Nanobody mutations at the surface of a bacterial decarboxylase

The target is a bacterial 4-carboxymuconolactone decarboxylase: MTNPASQHDINSPGNLARRRHGQSVLSEIDGQQGEAVIDSLADINPALAHHVAAFAFGDIYDRPGLDARSRQLVTLGVLTALGGCQPQLRVHLGAALNVGISREEITEALLHAAVYCGFPRALNATFTAREVFTERDDPPAS

The starting design is a nanobody: EVQLVESGGGLVQAGGSLRLSCVASGITVRDAAIAWYRQPPGNERDWVATIGKRRIYYADSVKGRFTVSRDNAKNTLYLQMNSLEPEDTATYYCWDNNNKIWGQGTLVTVSS

All structures and binding effects here are computed, not measured, and may be mistaken. Residues are numbered sequentially along each chain, without an antibody numbering scheme.

The nanobody sits against a mostly helical surface. Its CDR2 faces the target's Glu28 and Asp62, while its CDR3 reaches the target's Gln32 and Arg136. The framework also takes part: the binder's Trp47 lies on target residues Asn98, Val99 and Gly100, and its Tyr37 and Trp102 hydrogen-bond to the target's Arg136. Each mutant is built on and compared with the reference, the best design so far.

1. The first mutant combines p.Thr50Gln in CDR2 with p.Lys100Tyr in CDR3. Thr50 hydrogen-bonds to the backbone of the target's Asn98, and Lys100 only grazes the target's Glu135. Predicted binding is weaker. No reliable pose emerges, so the new contacts are unknown and neither mutation can be singled out.

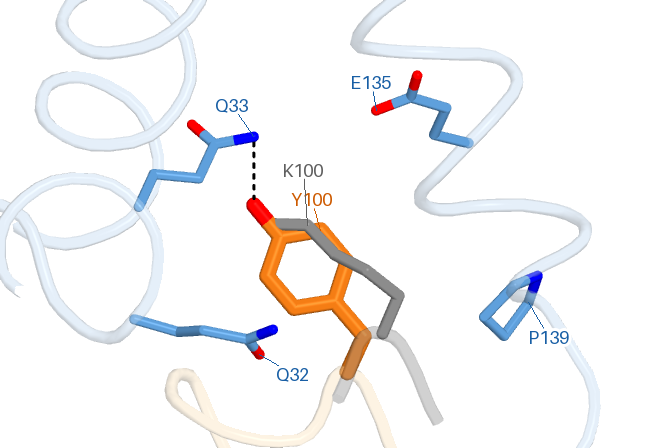
The binder's p.Lys100Tyr near target Gln32, Glu135 and Pro139, with the old side chain gray, the new one orange and target residues blue. Only one of the repeated predictions is pictured each time, with dashes for its possible hydrogen bonds; some don't hold up in repeat predictions, and the text doesn't count them.

2. Two CDR2 residues change in p.Arg55Tyr and p.Tyr57Ala. Arg55 forms a salt bridge with the target's Asp62, while Tyr57 hydrogen-bonds to the target's Glu28 and rests against its Ala68 and Val99. The mutant ranks far lower, with no dependable placement. Giving up both a charge pair and a well-seated ring is a plausible cause.

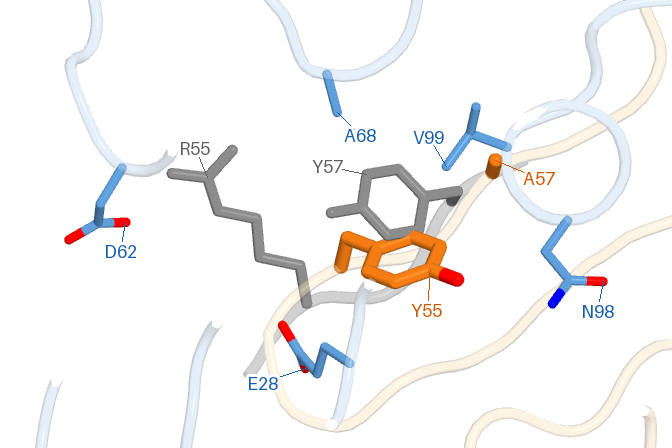
The binder's p.Arg55Tyr and p.Tyr57Ala with target Glu28, Asp62, Ala68 and Val99.

3. The mutations p.Thr50Phe and p.Arg55Lys replace the residues that hold the target's Asn98 backbone and Asp62, respectively. This mutant is predicted to bind better and becomes the reference. Phe50 packs against the target's Asn98, and Lys55 makes a backbone hydrogen bond with the target's Glu28. A broad ring may be worth more than threonine's hydrogen bond, although the gain belongs to the pair.

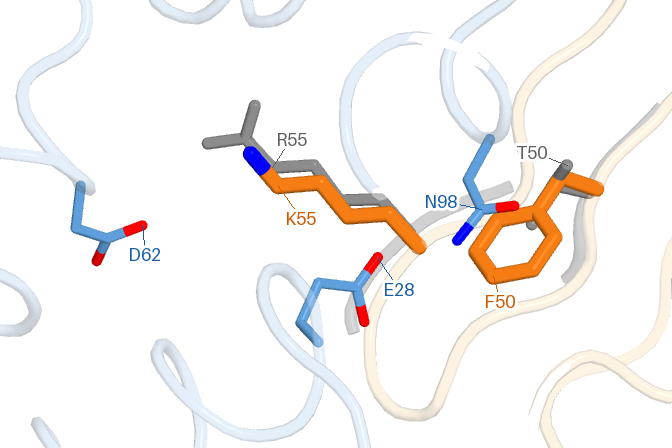
The binder's p.Thr50Phe and p.Arg55Lys with target Glu28, Asp62 and Asn98.

4. Next, p.Phe50Thr restores the threonine, and p.Lys100Asn accompanies it. In the reference, Phe50 leans on the target's Asn98 and Lys100 on its Glu135. The mutant comes out far behind in the prediction and has no trustworthy pose. The lost ring, the lost charge or both could be responsible.

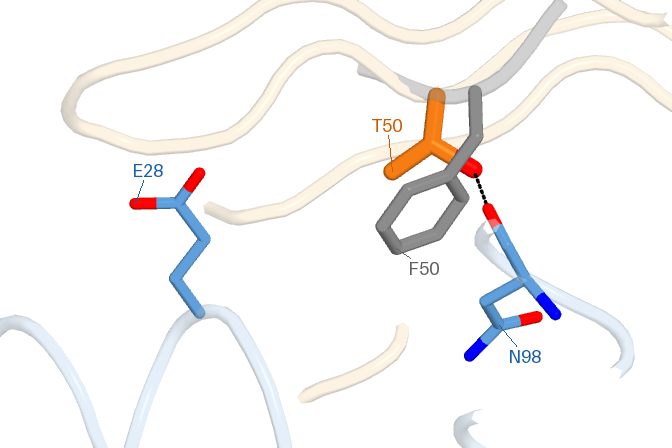
The binder's p.Phe50Thr beside target Glu28 and Asn98.

5. Here p.Lys55Tyr is paired with p.Trp95Leu in CDR3. Lys55 has its backbone hydrogen bond with the target's Glu28, and Trp95 lies against the target's Arg136. Predicted binding is much weaker, and the placement is uncertain. Leucine lacks the aromatic face that suits an arginine, while tyrosine brings no positive charge to an acidic patch. Either might matter.

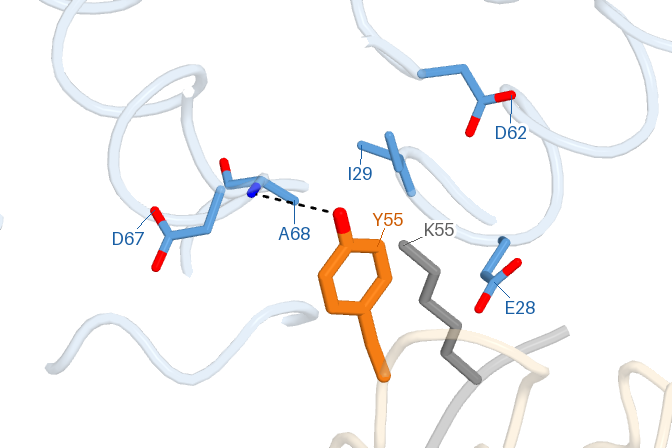
The binder's p.Lys55Tyr near target Glu28, Asp62 and Ala68.

6. The single mutation p.Arg54Leu alters a CDR2 residue that touches the target's Ser24 and Val25, makes a backbone hydrogen bond with its Glu28 and forms a salt bridge with its Asp62. Predicted binding is essentially unchanged, and the reference stays. Leu54 keeps the backbone bond and packs on Ser24, Val25 and Glu28 of the target. The salt bridge seems dispensable, perhaps because nonpolar packing compensates.

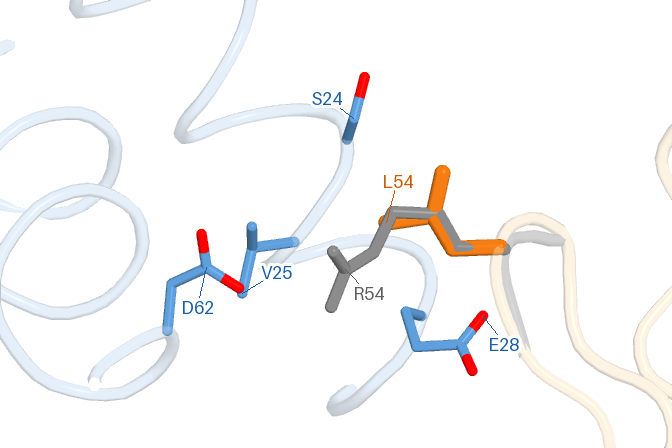
The binder's p.Arg54Leu with target Ser24, Val25, Glu28 and Asp62.

7. This mutant carries p.Lys53Ile and p.Tyr57Arg. On the target, Lys53 touches Ser27, shares a backbone hydrogen bond with Glu28 and pairs with Glu35, while Tyr57 spans Glu28, Ala68 and Val99. It ranks much lower, without a credible pose. Isoleucine cannot form a salt bridge, and arginine may suit the nonpolar Ala68 and Val99 poorly, but these effects cannot be separated.

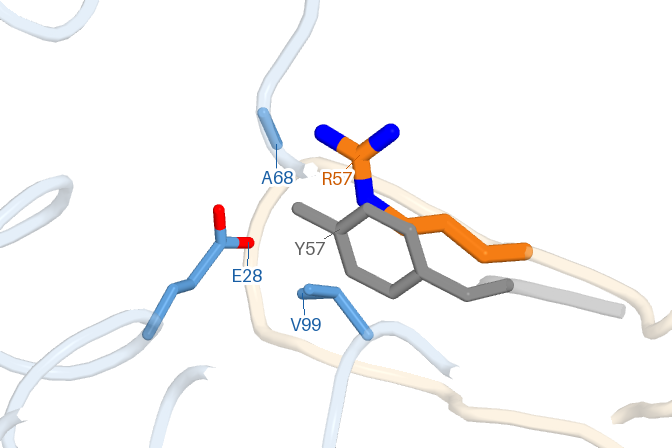
The binder's p.Tyr57Arg with target Glu28, Ala68 and Val99.

8. With p.Phe50Lys, the ring against the target's Asn98 gives way to a flexible, charged chain. The mutant is predicted to bind far worse and finds no settled position. A likely reason is that lysine covers this surface poorly and is costly to shield from water, even with the target's Glu28 nearby.

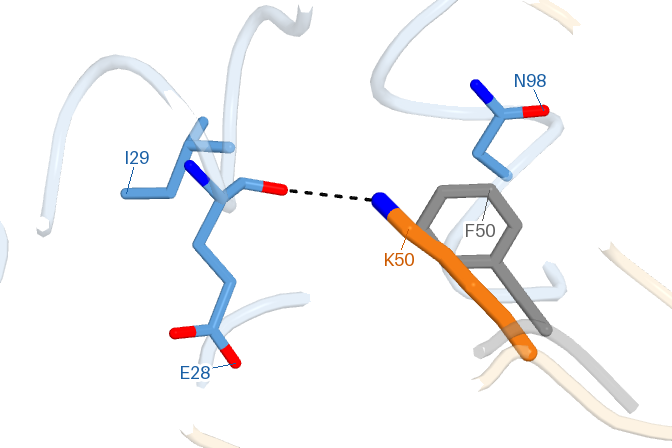
The binder's p.Phe50Lys near target Glu28, Ile29 and Asn98.

9. In CDR3, p.Asn98Ala and p.Lys100Ser shorten two side chains. The binder's own Asn98 packs on the target's Gln32 and hydrogen-bonds to its backbone, and Lys100 touches the target's Glu135. The modelled interface deteriorates sharply. Ala98 still meets Gln32 but without the hydrogen bond, and Ser100 has no lasting contact. The binder's Trp102 also stops packing on the target's Arg136, while its Tyr93 reaches the target's Pro140. Together these shifts suggest a loosened CDR3.

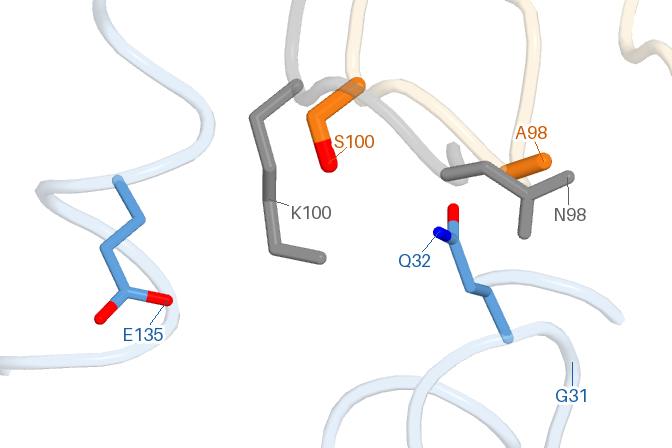
The binder's p.Asn98Ala and p.Lys100Ser with target Gly31, Gln32 and Glu135.

10. The mutations are p.Tyr57Met and p.Asn97Glu. Tyr57 contacts the target's Glu28, Ala68 and Val99, while Asn97 touches the target's Asn98 and hydrogen-bonds to its Arg136. The mutant comes out behind in the prediction. Met57 keeps the nonpolar contacts but loses the bond to Glu28. Glu97 packs on the target's Gly94 and Asn98 and forms a salt bridge with Arg136. Elsewhere, Phe50 and Lys55 gain packing on Glu28, while Lys100 and Trp102 lose theirs on the target's Glu135 and Arg136. The new salt bridge apparently does not cover the losses.

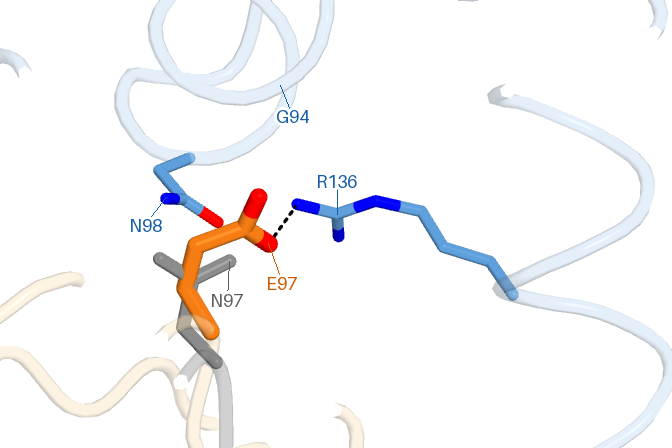
The binder's p.Asn97Glu with target Gly94, Asn98 and Arg136.

11. The mutation p.Phe50Val puts a smaller nonpolar residue in place of the ring on the target's Asn98. Predicted binding is far weaker. Val50 hardly reaches Asn98, which suggests that being hydrophobic is not enough. Valine has neither phenylalanine's reach nor the hydroxyl with which the original threonine held the target's backbone.

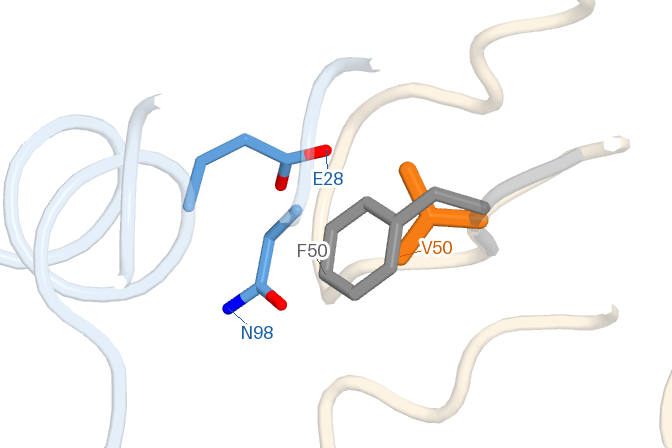
The binder's p.Phe50Val beside target Glu28 and Asn98.

12. With p.Asn97Tyr, an aromatic residue replaces the asparagine that touches the target's Asn98 and hydrogen-bonds to its Arg136. The modelled interface improves, and this mutant becomes the reference. Tyr97 gives up that bond but packs against the target's Asp30, Gly94 and Asn98, and the binder's Lys55 gains packing on the target's Glu28. Glycine has no side chain, so Gly94 probably leaves room for a ring to settle against the helix.

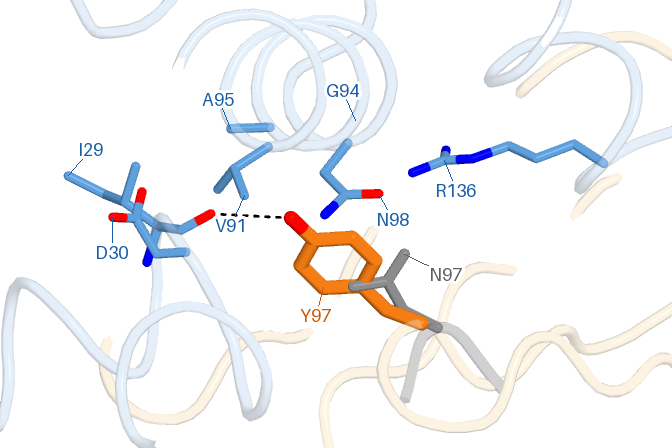
The binder's p.Asn97Tyr with target Asp30, Gly94, Asn98 and Arg136.

13. The reversal p.Tyr97Asn is combined with p.Asn98Gly. Tyr97 covers the target's Asp30, Gly94 and Asn98, and the binder's Asn98 holds the target's Gln32. The mutant ranks lower. Asn97 hydrogen-bonds to the target's Asn98 and Arg136, Gly98 only brushes its Gln32 and Gln33, and the binder's Arg54 loses packing on its Glu28. Removing the ring likely explains some of this, in line with mutant 12, and glycine's share is unknown.

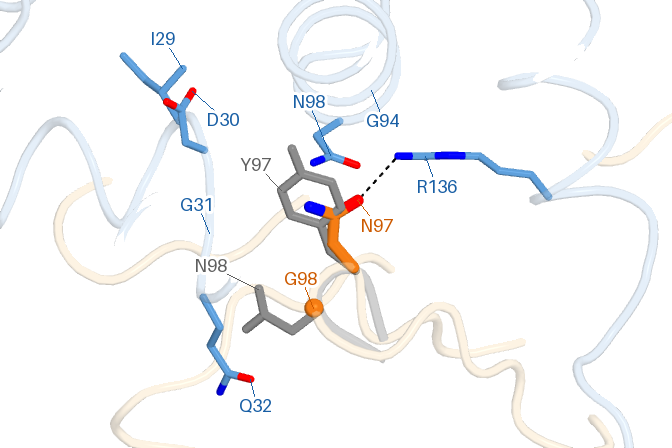
The binder's p.Tyr97Asn and p.Asn98Gly with target Asp30, Gln32, Gly94, Asn98 and Arg136.

14. Back in CDR2, p.Lys55Ser comes with p.Tyr57Arg. Lys55 now packs on the target's Glu28, keeps its backbone bond there and forms a salt bridge with the target's Asp62. Tyr57 still bridges the target's Glu28, Ala68 and Val99. Predicted binding is much weaker, with no reliable pose. Moving the positive charge from position 55 to 57 does not seem to replace what lysine and tyrosine supply.

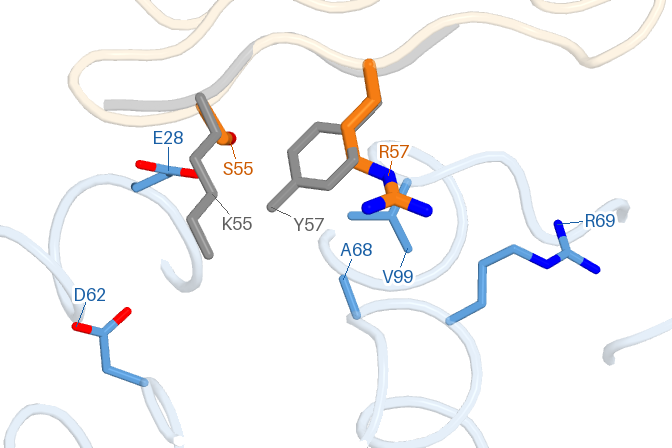
The binder's p.Lys55Ser and p.Tyr57Arg, laid onto the earlier design's pose, with target Glu28, Asp62, Ala68 and Val99.

15. The mutation p.Lys53Leu changes a residue that, in this reference, makes only glancing contact with the target's Glu28. The mutant is predicted to bind far worse and cannot be placed with confidence. So small a contact does not explain the result. Lysine may help through longer-range attraction to the acidic surface or by supporting the loop's shape.

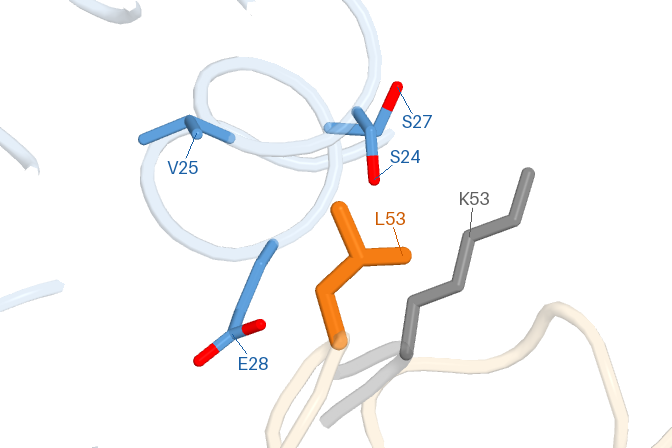
The binder's p.Lys53Leu, laid onto the earlier design's pose, near target Ser24, Ser27 and Glu28.

16. In p.Tyr97Leu, a branched aliphatic side chain replaces the ring lying on the target's Asp30, Gly94 and Asn98. The mutant comes out well behind in the prediction. Leu97 keeps only the Asn98 contact, although the binder's Lys100 gains a salt bridge with the target's Glu135. Leucine presumably falls short because it offers neither tyrosine's flat surface nor asparagine's hydrogen bonding.

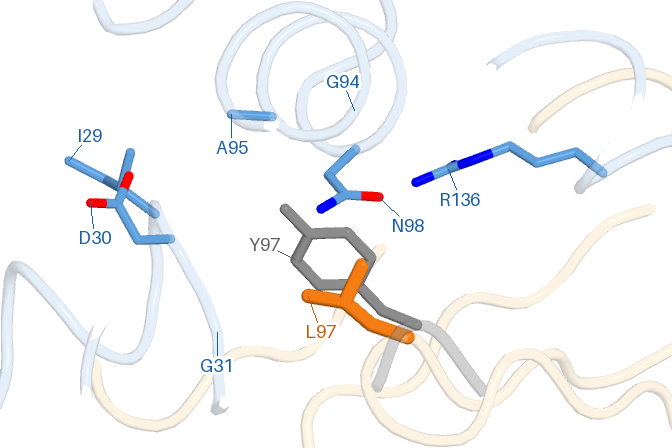
The binder's p.Tyr97Leu with target Asp30, Gly94, Asn98 and Arg136.

17. Two conservative mutations come together, p.Lys55Arg and p.Tyr97Phe. Lys55 engages the target's Glu28 and Asp62, and Tyr97 its Asp30, Gly94 and Asn98. The mutant ranks lower. Arg55 keeps the packing and salt bridge but loses the backbone bond with Glu28. Phe97 retains the ring's contacts and adds the target's Gly31, while the binder's Trp95 gains the target's Glu135. The missing backbone bond or the missing hydroxyl could be the cause.

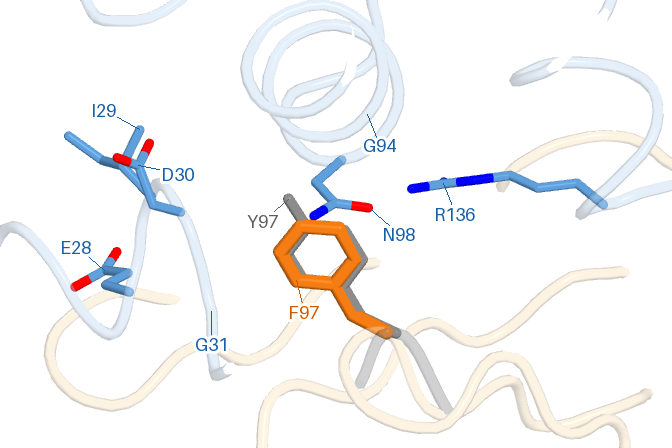
The binder's p.Tyr97Phe with target Asp30, Gly31, Gly94 and Asn98.

The best design overall is mutant 12, which carries p.Thr50Phe, p.Arg55Lys and p.Asn97Tyr. It is predicted to bind far better than the starting design, though its modelled interface is only moderately certain.

Its sequence is: EVQLVESGGGLVQAGGSLRLSCVASGITVRDAAIAWYRQPPGNERDWVAFIGKRKIYYADSVKGRFTVSRDNAKNTLYLQMNSLEPEDTATYYCWDYNNKIWGQGTLVTVSS

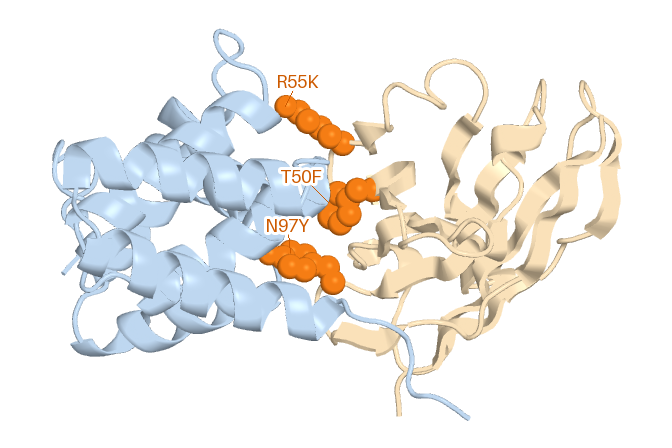
The whole final complex, with the target pale blue, the binder pale orange and side chains that differ from the start as orange spheres.

Against this target, the predictions favor aromatic rings around the target's Asn98: phenylalanine at binder position 50 and tyrosine at 97, the latter extending over the target's Asp30 and Gly94. Both adjoin the patch covered by the binder's Trp47. Along the target's acidic Glu28 and Asp62, they favor lysine at 53 and 55 and tyrosine at 57, whereas position 54 accepts arginine or leucine.

The preferred design also keeps the binder's Asn98 on the target's Gln32, Lys100 beside the target's Glu135, and Tyr37, Trp95 and Trp102 around the target's Arg136. The evidence for binder positions 55, 57, 95, 98 and 100 comes only from paired mutations, and Tyr37, Trp47 and Trp102 are never varied. The binder's Glu44 sits near the target's Glu104, a possible repulsion that remains untested.

The predictions argue against valine or lysine at 50, leucine at 53 or 97, and trimming the polar side chains at 98 and 100 together. They also caution against judging a design by its salt bridges, since one is lost here at no apparent cost and others appear in mutants that rank lower.